# Fitting a minibinder to a strand edge on a gp18 domain protein

An exposed strand edge poses a double chemical problem. Its backbone needs hydrogen-bond partners, while the nonpolar side chains beside it need covering in a way that leaves nearby polar groups satisfied. That is the task at this site on the target, a cyanophage baseplate Pam3 plug gp18 domain-containing protein from Gammaproteobacteria.

Target sequence: MKTIPLTRGLADFSFTSTLNNMLLRFNVRWLTRYSYFVVDIRDANNEPIAPGRGLHAGVDLLSGLNTSIGKIVLEGETPTLTNLGVTNNLIWYPND

Starting minibinder, 64 residues: GPFPVRKSDLPPGVVVLLMRVDGVETEFYFKKVSPETYRYAERVLAIFREKFPDGEYERITVPN

Co-folded model of the target and the binder:
């Protein structure tokens, strides 16, 4: 398993991480009204892989989707603007 | 440099943090909204260098 680095203090940010030689594009937005983050994951061509996924502790962002990526799980405390990537970690579990 | 991304390939007014940690290549994008955005990007880079000291890092700033 490997850690996908996250940053704290931003309500809207983007990053890419290359997993299994696949470039994945992440957009992460804090929904102030509902107090949680939403994540969009797209491929290198900006085609959707996992649009509109809630970022919750212990929940696989790719759950219920047929991908070759594996699992991407936030582990640790329930994420907030101030604790993201601090008391929780986004963990990639490759497929075997 | 250690990363293939070039300044000419990026839109104006962004700060990009490039990192390679444990074989995972990650690029963080910060749009320039204020001068504070550049300072925050530097603080984030410092945090990652401390958390993952064996990583490779580069910062690219594209002016407006």
């Amino acid at each position: 398993m490997k850690t996908i680095p996250l940053t704290r203090g931003l309500a809207d940010f983007s990053f890419t991480s290359t997993l299994n030689n696949m470039l994945l594009r992440f957009n992460v937005r804090w929904l102030t009204r509902y107090s949680y983050f939403v994540v969009d994951i797209r491929d290198a061509n900006n085609e959707p892989i996992a649009p509109g996924r809630g970022l919750h502790a212990g929940v696989d962002l790719l759950s219920g989707l047929n991908t070759s990526i594996g699992k991407i799980v936030l582990e640790g405390e329930t994420p907030t603007l101030t604790n993201l990537g601090v008391t929780n970690n986004l963990i990639w579990y490759p497929n075997d | 440099g250690p990363f293939p991304v070039r300044k000419s390939d990026l839109p104006p007014g962004v700060v990009v943090l490039l990192m390679r940690v444990d074989g995972v290549e990650t690029e963080f994008y910060f749009k320039k909204v204020s001068p504070e955005t550049y300072r925050y990007a530097e603080r984030v880079l410092a945090i990652f260098r401390e958390k993952f000291p064996d990583g490779e890092y580069e910062r690219i700033t594209v002016p407006n």

All structures and binding outcomes here come from computed predictions, not measurements.

The binder's second strand runs along the target's edge, with binder Glu25 and Glu27 bonding through their backbones to target Thr18 and Thr16. Binder Thr26 and Phe28 cover a patch formed by target Pro5, Thr7, Phe13 and Phe15, while the binder's helix lies over the target loop from Pro5 to Leu10. Each candidate is built on the best design so far and compared with it. That design is called the reference, and at first it is the starting sequence.

## Candidate 1: Tyr29 to Phe

For the Tyr29 to Phe variant, predicted binding strength holds about steady. Binder Tyr29, on the second strand, only grazes target Ser14 and Thr16, and Phe still brushes Ser14. The hydroxyl that separates these two side chains appears to contribute little here. The reference keeps Tyr.

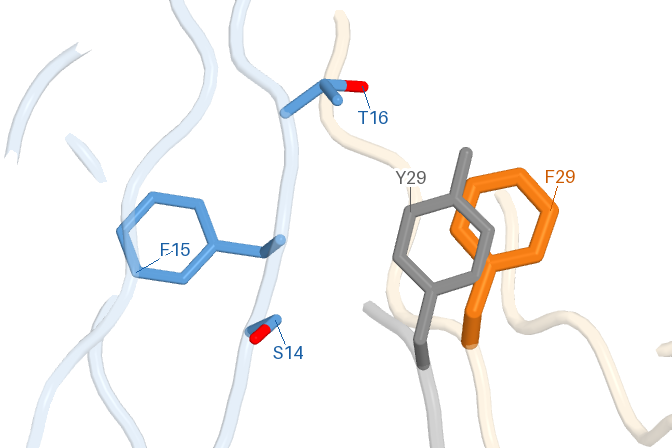
Binder Tyr29 to Phe, with the old side chain in gray, the new one in orange, and target Ser14, Phe15 and Thr16 in blue. These views use one predicted model apiece and draw its polar contacts as dashes; only those that persist from model to model count as bonds in the text.

## Candidate 2: Asp22 to Lys and Phe28 to Gln

Following Asp22 to Lys and Phe28 to Gln, the complex shows greatly impaired predicted binding. In the reference, binder Phe28 rests against target Thr7, Phe13 and Phe15, while the loop residue Asp22 sits at the fringe of target Lys2. The variant cannot be placed reliably. Losing an aromatic ring and bringing positive charges together could both hurt, but this pair cannot separate them. Neither is kept.

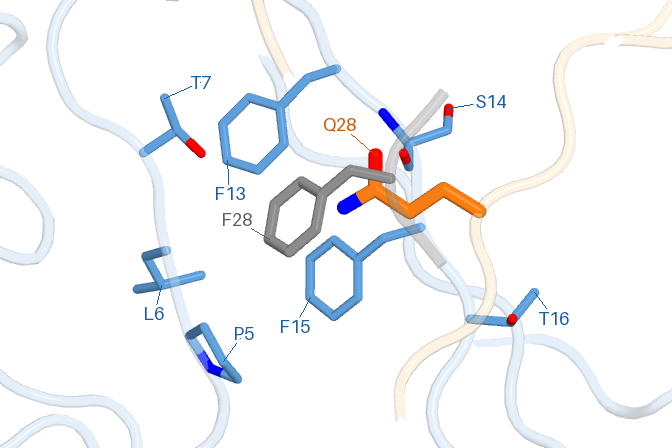
Binder Phe28 to Gln, with target residues including Thr7, Phe13 and Phe15.

## Candidate 3: Thr26 to Asn and Tyr29 to Ser

The binder bearing Thr26 to Asn and Tyr29 to Ser is predicted to engage the target about as tightly as the reference does. Asn26 retains threonine's hydrogen bond to target Ser17 and its contact with Pro5, though not with Phe15. Ser29 still skims target Ser14. A compact polar residue seems sufficient at either position, and the reference stands.

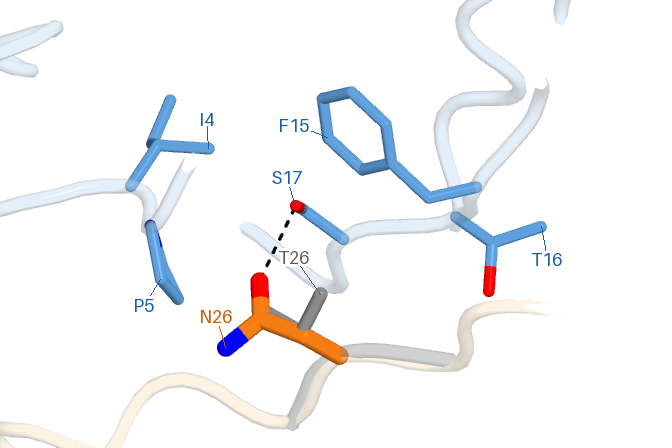
Binder Thr26 to Asn near target Pro5, Phe15 and Ser17.

## Candidate 4: Phe52 to Tyr

Phe52 to Tyr is, by prediction, probably a neutral change. From the binder loop after the helix, either ring leans against target Thr3. The added hydroxyl finds no modelled partner on the target, so it seems to offer nothing extra. Phe stays.

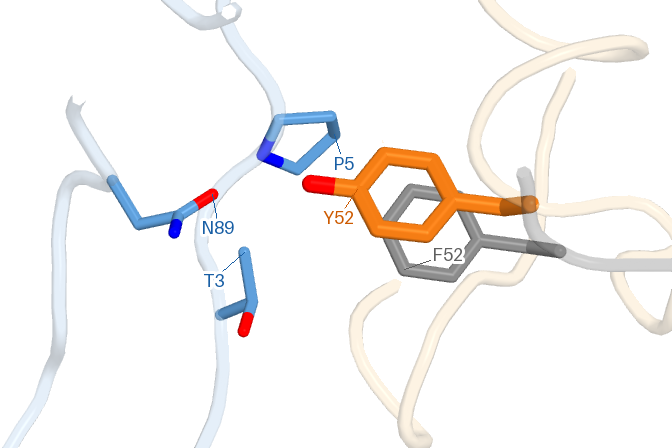
Binder Phe52 to Tyr beside target Thr3, Pro5 and Asn89.

## Candidate 5: Glu25 to Ser

For the Glu25 to Ser variant, computed binding strength is essentially unchanged. Both residues pair with target Thr18 backbone to backbone. That bond uses no side-chain atoms, which probably explains why the length and charge of glutamate are dispensable. The mutation is not carried forward.

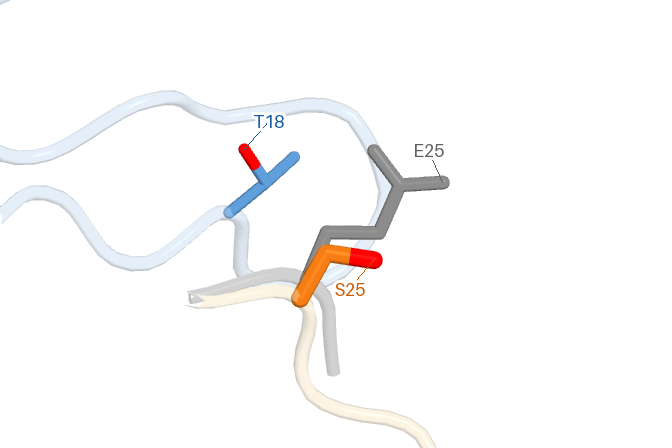
Binder Glu25 to Ser opposite target Thr18.

## Candidate 6: Asp22 to Trp

Following Asp22 to Trp, modelled binding falls sharply. Binder Asp22 has only a glancing contact with target Lys2, and the variant gives no trustworthy bound structure, so the contacts do not explain a loss this large. A bulky indole may crowd the loop, or the negative charge may matter near that lysine. Asp is retained.

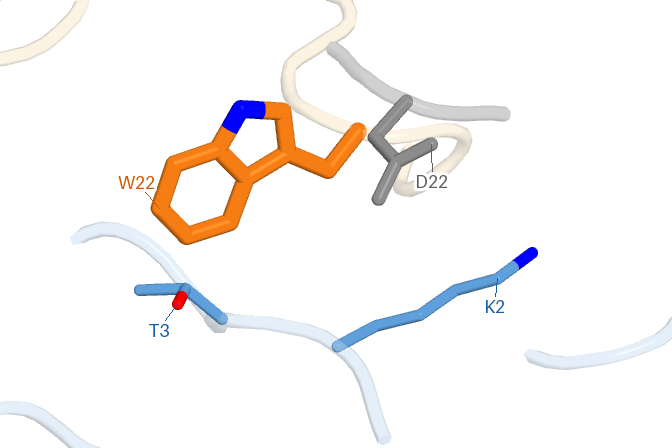
Binder Asp22 to Trp beside target Lys2 and Thr3.

## Candidate 7: Thr26 to Tyr

The binder bearing Thr26 to Tyr is expected to hold the target far less tightly than the reference does. Threonine fits against target Pro5 and Phe15 while hydrogen bonding to Ser17. The variant's placement is uncertain, but since Asn is tolerated, size is the likely problem: a large ring could force the paired strands apart. Thr remains.

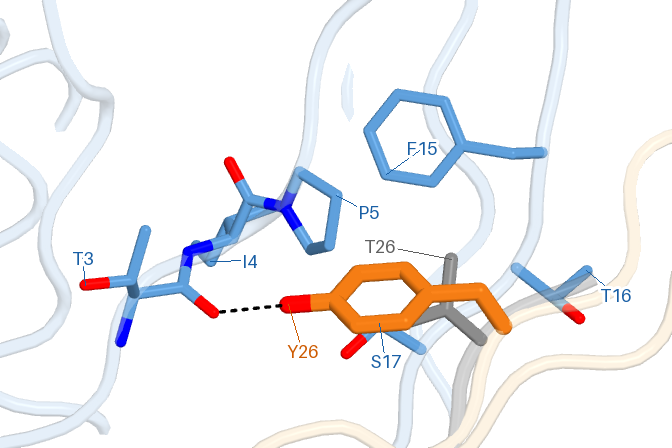
Binder Thr26 to Tyr among target residues including Pro5, Phe15 and Ser17.

## Candidate 8: Phe28 to Ile

Phe28 to Ile probably makes a weaker binder, according to the prediction. The original ring spans target Thr7, Phe13 and Phe15, and no dependable arrangement emerges for Ile. Hydrophobicity alone seems insufficient, perhaps because a short, branched side chain lacks the reach and flat face that suit the target's aromatic rings. The reference is unchanged.

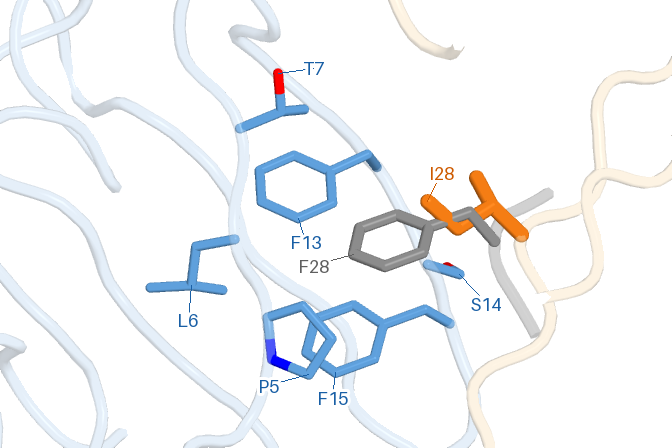
Binder Phe28 to Ile near target Thr7, Phe13 and Phe15.

## Candidate 9: Met19 to Glu and Glu27 to Thr

For the variant with Met19 to Glu and Glu27 to Thr, predicted binding strength drops. Binder Met19 reaches from the first strand to target Pro5, whereas Glu27 bonds to target Thr16 through its backbone. The new contacts are unresolved. Putting a carboxylate against a nonpolar proline ring is a plausible cost, although neither mutation is tested alone. Both are set aside.

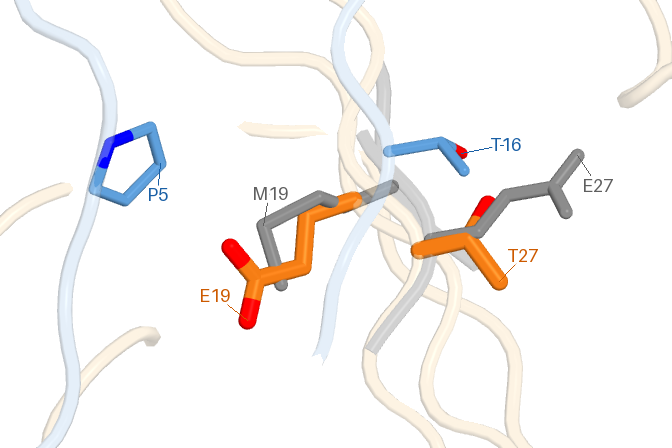
Binder Met19 to Glu and Glu27 to Thr, with target Pro5 and Thr16.

## Candidate 10: Thr26 to Glu and Tyr40 to Leu

Following Thr26 to Glu and Tyr40 to Leu, the complex shows much poorer computed binding. The reference has Thr26 against target Pro5, Phe15 and Ser17, and the helix residue Tyr40 against target Leu10. No convincing complex is modelled for the variant. Glu may be too long and too costly to strip of water, but the helix mutation could also contribute. Neither goes forward.

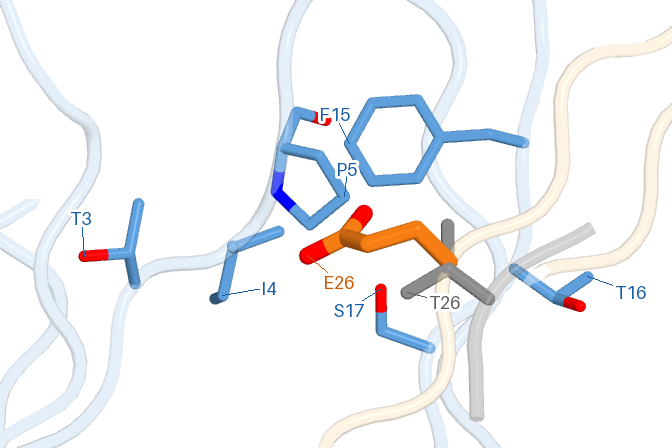
Binder Thr26 to Glu, laid onto the reference's pose, near target Pro5, Phe15 and Ser17.

## Candidate 11: Phe28 to Tyr

The binder bearing Phe28 to Tyr is predicted to engage the target far more tightly than the reference does. The ring keeps its contacts with target Thr7, Phe13 and Phe15, and the residue gains a hydrogen bond to the backbone of target Pro5. The likely benefit is that the hydroxyl satisfies a loop carbonyl at no expense in aromatic packing. The same substitution at binder position 52 finds no such partner, so placement appears decisive. This candidate becomes the reference.

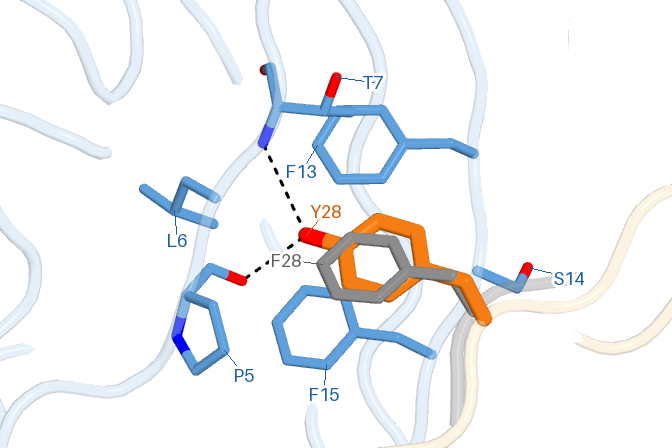
Binder Phe28 to Tyr with target Pro5, Thr7, Phe13 and Phe15.

## Candidate 12: Glu25 to His and Ile47 to Trp

Glu25 to His with Ile47 to Trp is probably neutral for predicted binding. His25 preserves the backbone bond to target Thr18. On the helix, Ile47 touches target Arg8, whereas Trp meets Val86 instead. Binder Tyr28 gains packing against target Pro5, and binder Val44 loses target Thr7. This looks like an even trade, and neither mutation is adopted.

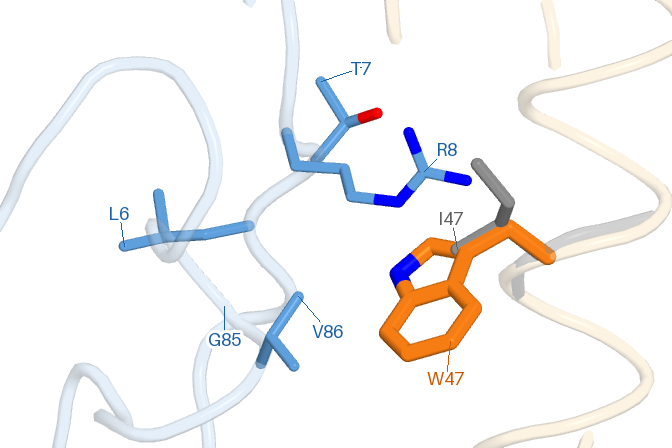
Binder Ile47 to Trp near target Arg8, Gly85 and Val86.

## Candidate 13: Leu18 to Pro and Glu27 to Ala

For the variant with Leu18 to Pro and Glu27 to Ala, modelled binding strength grows. Binder position 18 has no lasting target contact as either residue, and Ala27 keeps the backbone bond to target Thr16. The gain in contacts comes elsewhere, as binder Asp22 now nestles against target Thr3 and hydrogen bonds to it. A subtle shift of the strands may reposition their connecting loop, but neither mutation can be credited alone. Both join Tyr28 in the new reference.

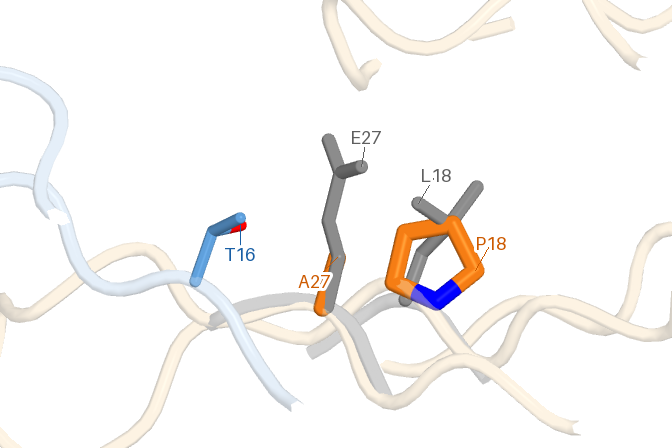
Binder Leu18 to Pro and Glu27 to Ala, with target Thr16.

## Candidate 14: Asp22 to Ile and Glu25 to Ala

Following Asp22 to Ile and Glu25 to Ala, predicted binding is severely impaired. Binder Asp22 in this reference lies against target Lys2 and Thr3, bonding to the latter's backbone and side chain. The variant has no reliable bound geometry. Ile offers no polar side-chain atoms, while Ala could in principle still pair with target Thr18, as Ser and His do. Position 22 is therefore the likelier cause, though it is not isolated. Both mutations are dropped.

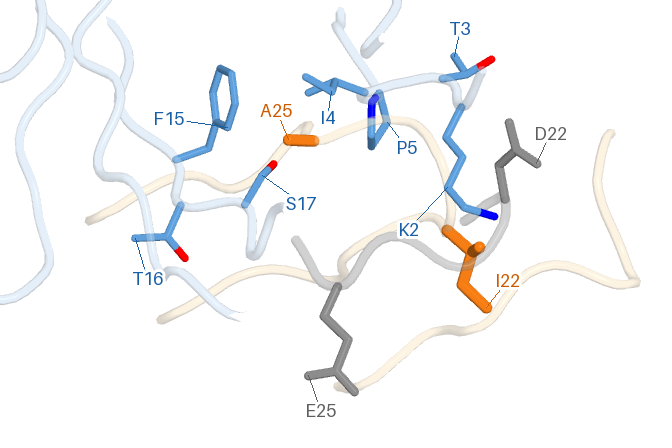
Binder Asp22 to Ile and Glu25 to Ala, laid onto the reference's pose, with target residues including Lys2, Thr3 and Ser17.

## Candidate 15: Tyr40 to Leu and Thr61 to Asp

The binder bearing Tyr40 to Leu and Thr61 to Asp is expected to bind about as tightly as the reference. Tyr40 has no persistent contact in this background, but Leu reaches target Leu10. Position 61 stays off the interface. Binder Tyr28 gains a bond to the backbone of target Thr7, while binder Val44 loses touch with that residue. The reference stands, and the tolerance of Leu40 points toward Glu26 as the trouble in candidate 10.

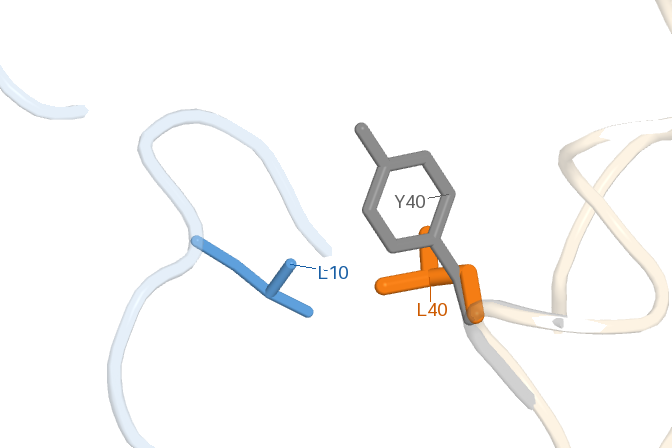
Binder Tyr40 to Leu beside target Leu10.

## Candidate 16: Leu45 to Met and Thr61 to Asp

Leu45 to Met with Thr61 to Asp probably makes no difference to computed binding. Neither position holds onto the target before or after. Binder Tyr28 again picks up the backbone of target Thr7, while binder Val21 loses contact with target Pro5. These indirect shifts may offset each other, and the pair is not kept.

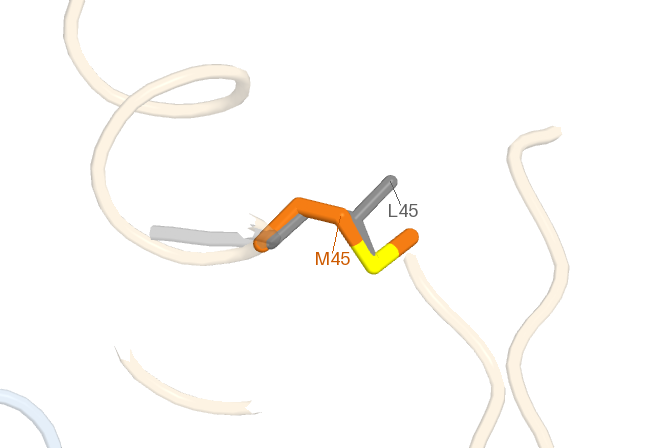
Binder Leu45 to Met, with no target residue near enough to draw.

## Candidate 17: Val24 to Phe and Val44 to His

For the variant with Val24 to Phe and Val44 to His, predicted binding strength stays about level. Val24 touches only target Lys2, whereas Phe also spreads over Thr3, Ile4, Pro5, Ser17 and Leu19. His44 keeps valine's contact with target Thr7, adds a hydrogen bond to it and reaches Leu10. However, binder Asp22 loses packing and a hydrogen bond at target Thr3, and binder Tyr28 loses packing at Thr7. The larger residues seem to gain at their neighbours' expense, and the reference is retained.

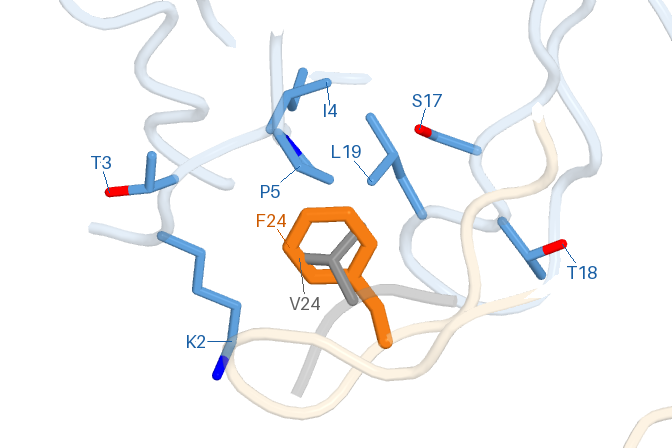
Binder Val24 to Phe with target residues including Lys2, Ile4 and Leu19.

## Candidate 18: Asp22 to Glu

Following Asp22 to Glu, the complex shows much the same modelled binding. Glu preserves the packing and hydrogen bonds at target Thr3, and exchanges packing against Lys2 for a backbone hydrogen bond. Set beside the Lys, Trp and Ile candidates, this suggests that the carboxylate matters more than its exact reach. Asp stays.

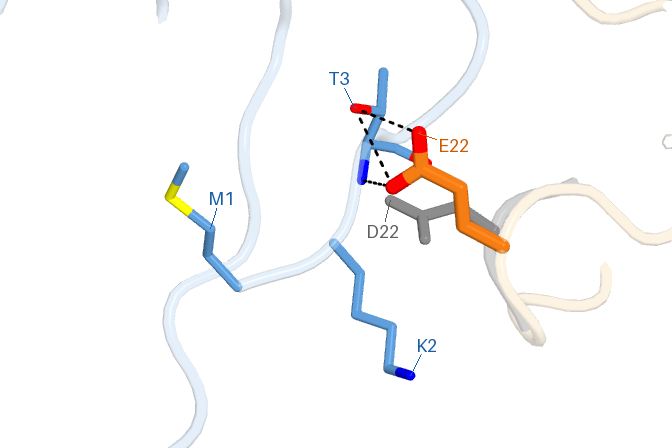
Binder Asp22 to Glu beside target Met1, Lys2 and Thr3.

## Candidate 19: Leu45 to Met

The binder bearing Leu45 to Met alone is predicted to engage the target about as tightly as the reference does. Neither side chain makes sustained contact with the target from this helix position, so little effect is expected from a conservative hydrophobic swap. Leu is retained.

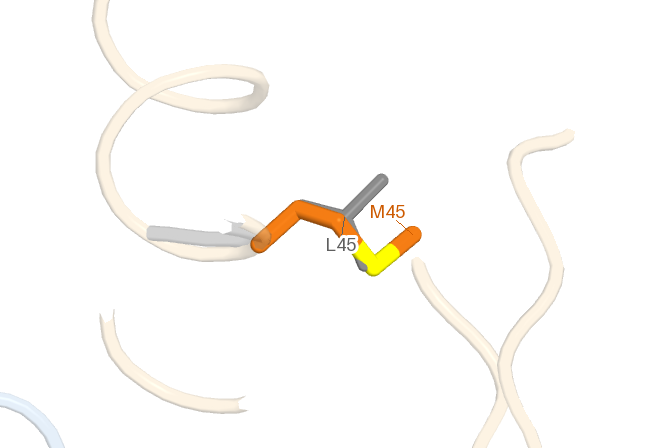
Binder Leu45 to Met, too distant from the target for any of its residues to appear.

## The resulting design

The best design overall is candidate 13, which carries Leu18 to Pro, Glu27 to Ala and Phe28 to Tyr. Its predicted binding is far better than that of the starting sequence, and its interface is modelled with confidence.

Final sequence: GPFPVRKSDLPPGVVVLPMRVDGVETAYYFKKVSPETYRYAERVLAIFREKFPDGEYERITVPN

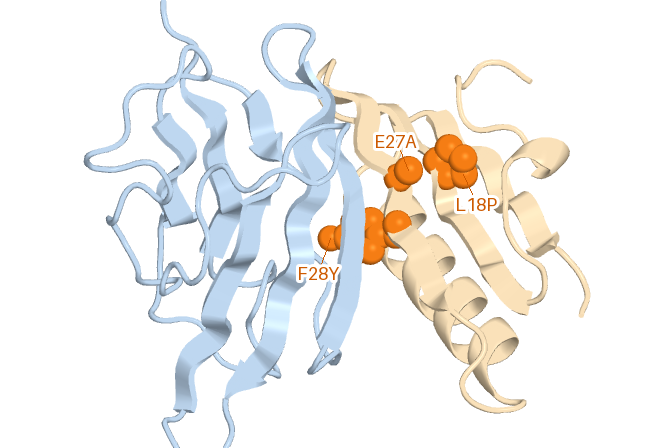
The whole final complex, with the target in pale blue, the binder in pale orange and the side chains that differ from the start as orange spheres.

## What this target wants from a binder

The predictions favor a binder strand whose positions 25, 27 and 29 pair through the backbone with target Thr18, Thr16 and Ser14. Side-chain identity seems fairly flexible there, and much less so at the positions in between. Position 28 does best with Tyr, whose ring covers target Phe13 and Phe15 while its hydroxyl can reach the Pro5 backbone. Position 26 suits a compact polar residue, Thr or Asn, that bonds to target Ser17. In the preceding loop, position 22 favors Asp or Glu beside target Lys2 and Thr3.

Around this core, binder Met19, Val21, Phe48 and Phe52 give target Pro5 a nonpolar cover that is probably worth preserving. Binder Pro18 and Ala27 are favored as a pair, with their separate effects unknown.

The predictions argue against bulk at 26, loss of the ring at 28 and hydrophobic residues at 22. More tentatively, because the evidence comes from paired mutations, they also disfavor negative charge at 19 or 26 and positive charge at 22. Larger side chains at 24, 44 and 47 bring no predicted benefit in the combinations tried, so weigh any new contact against those it displaces.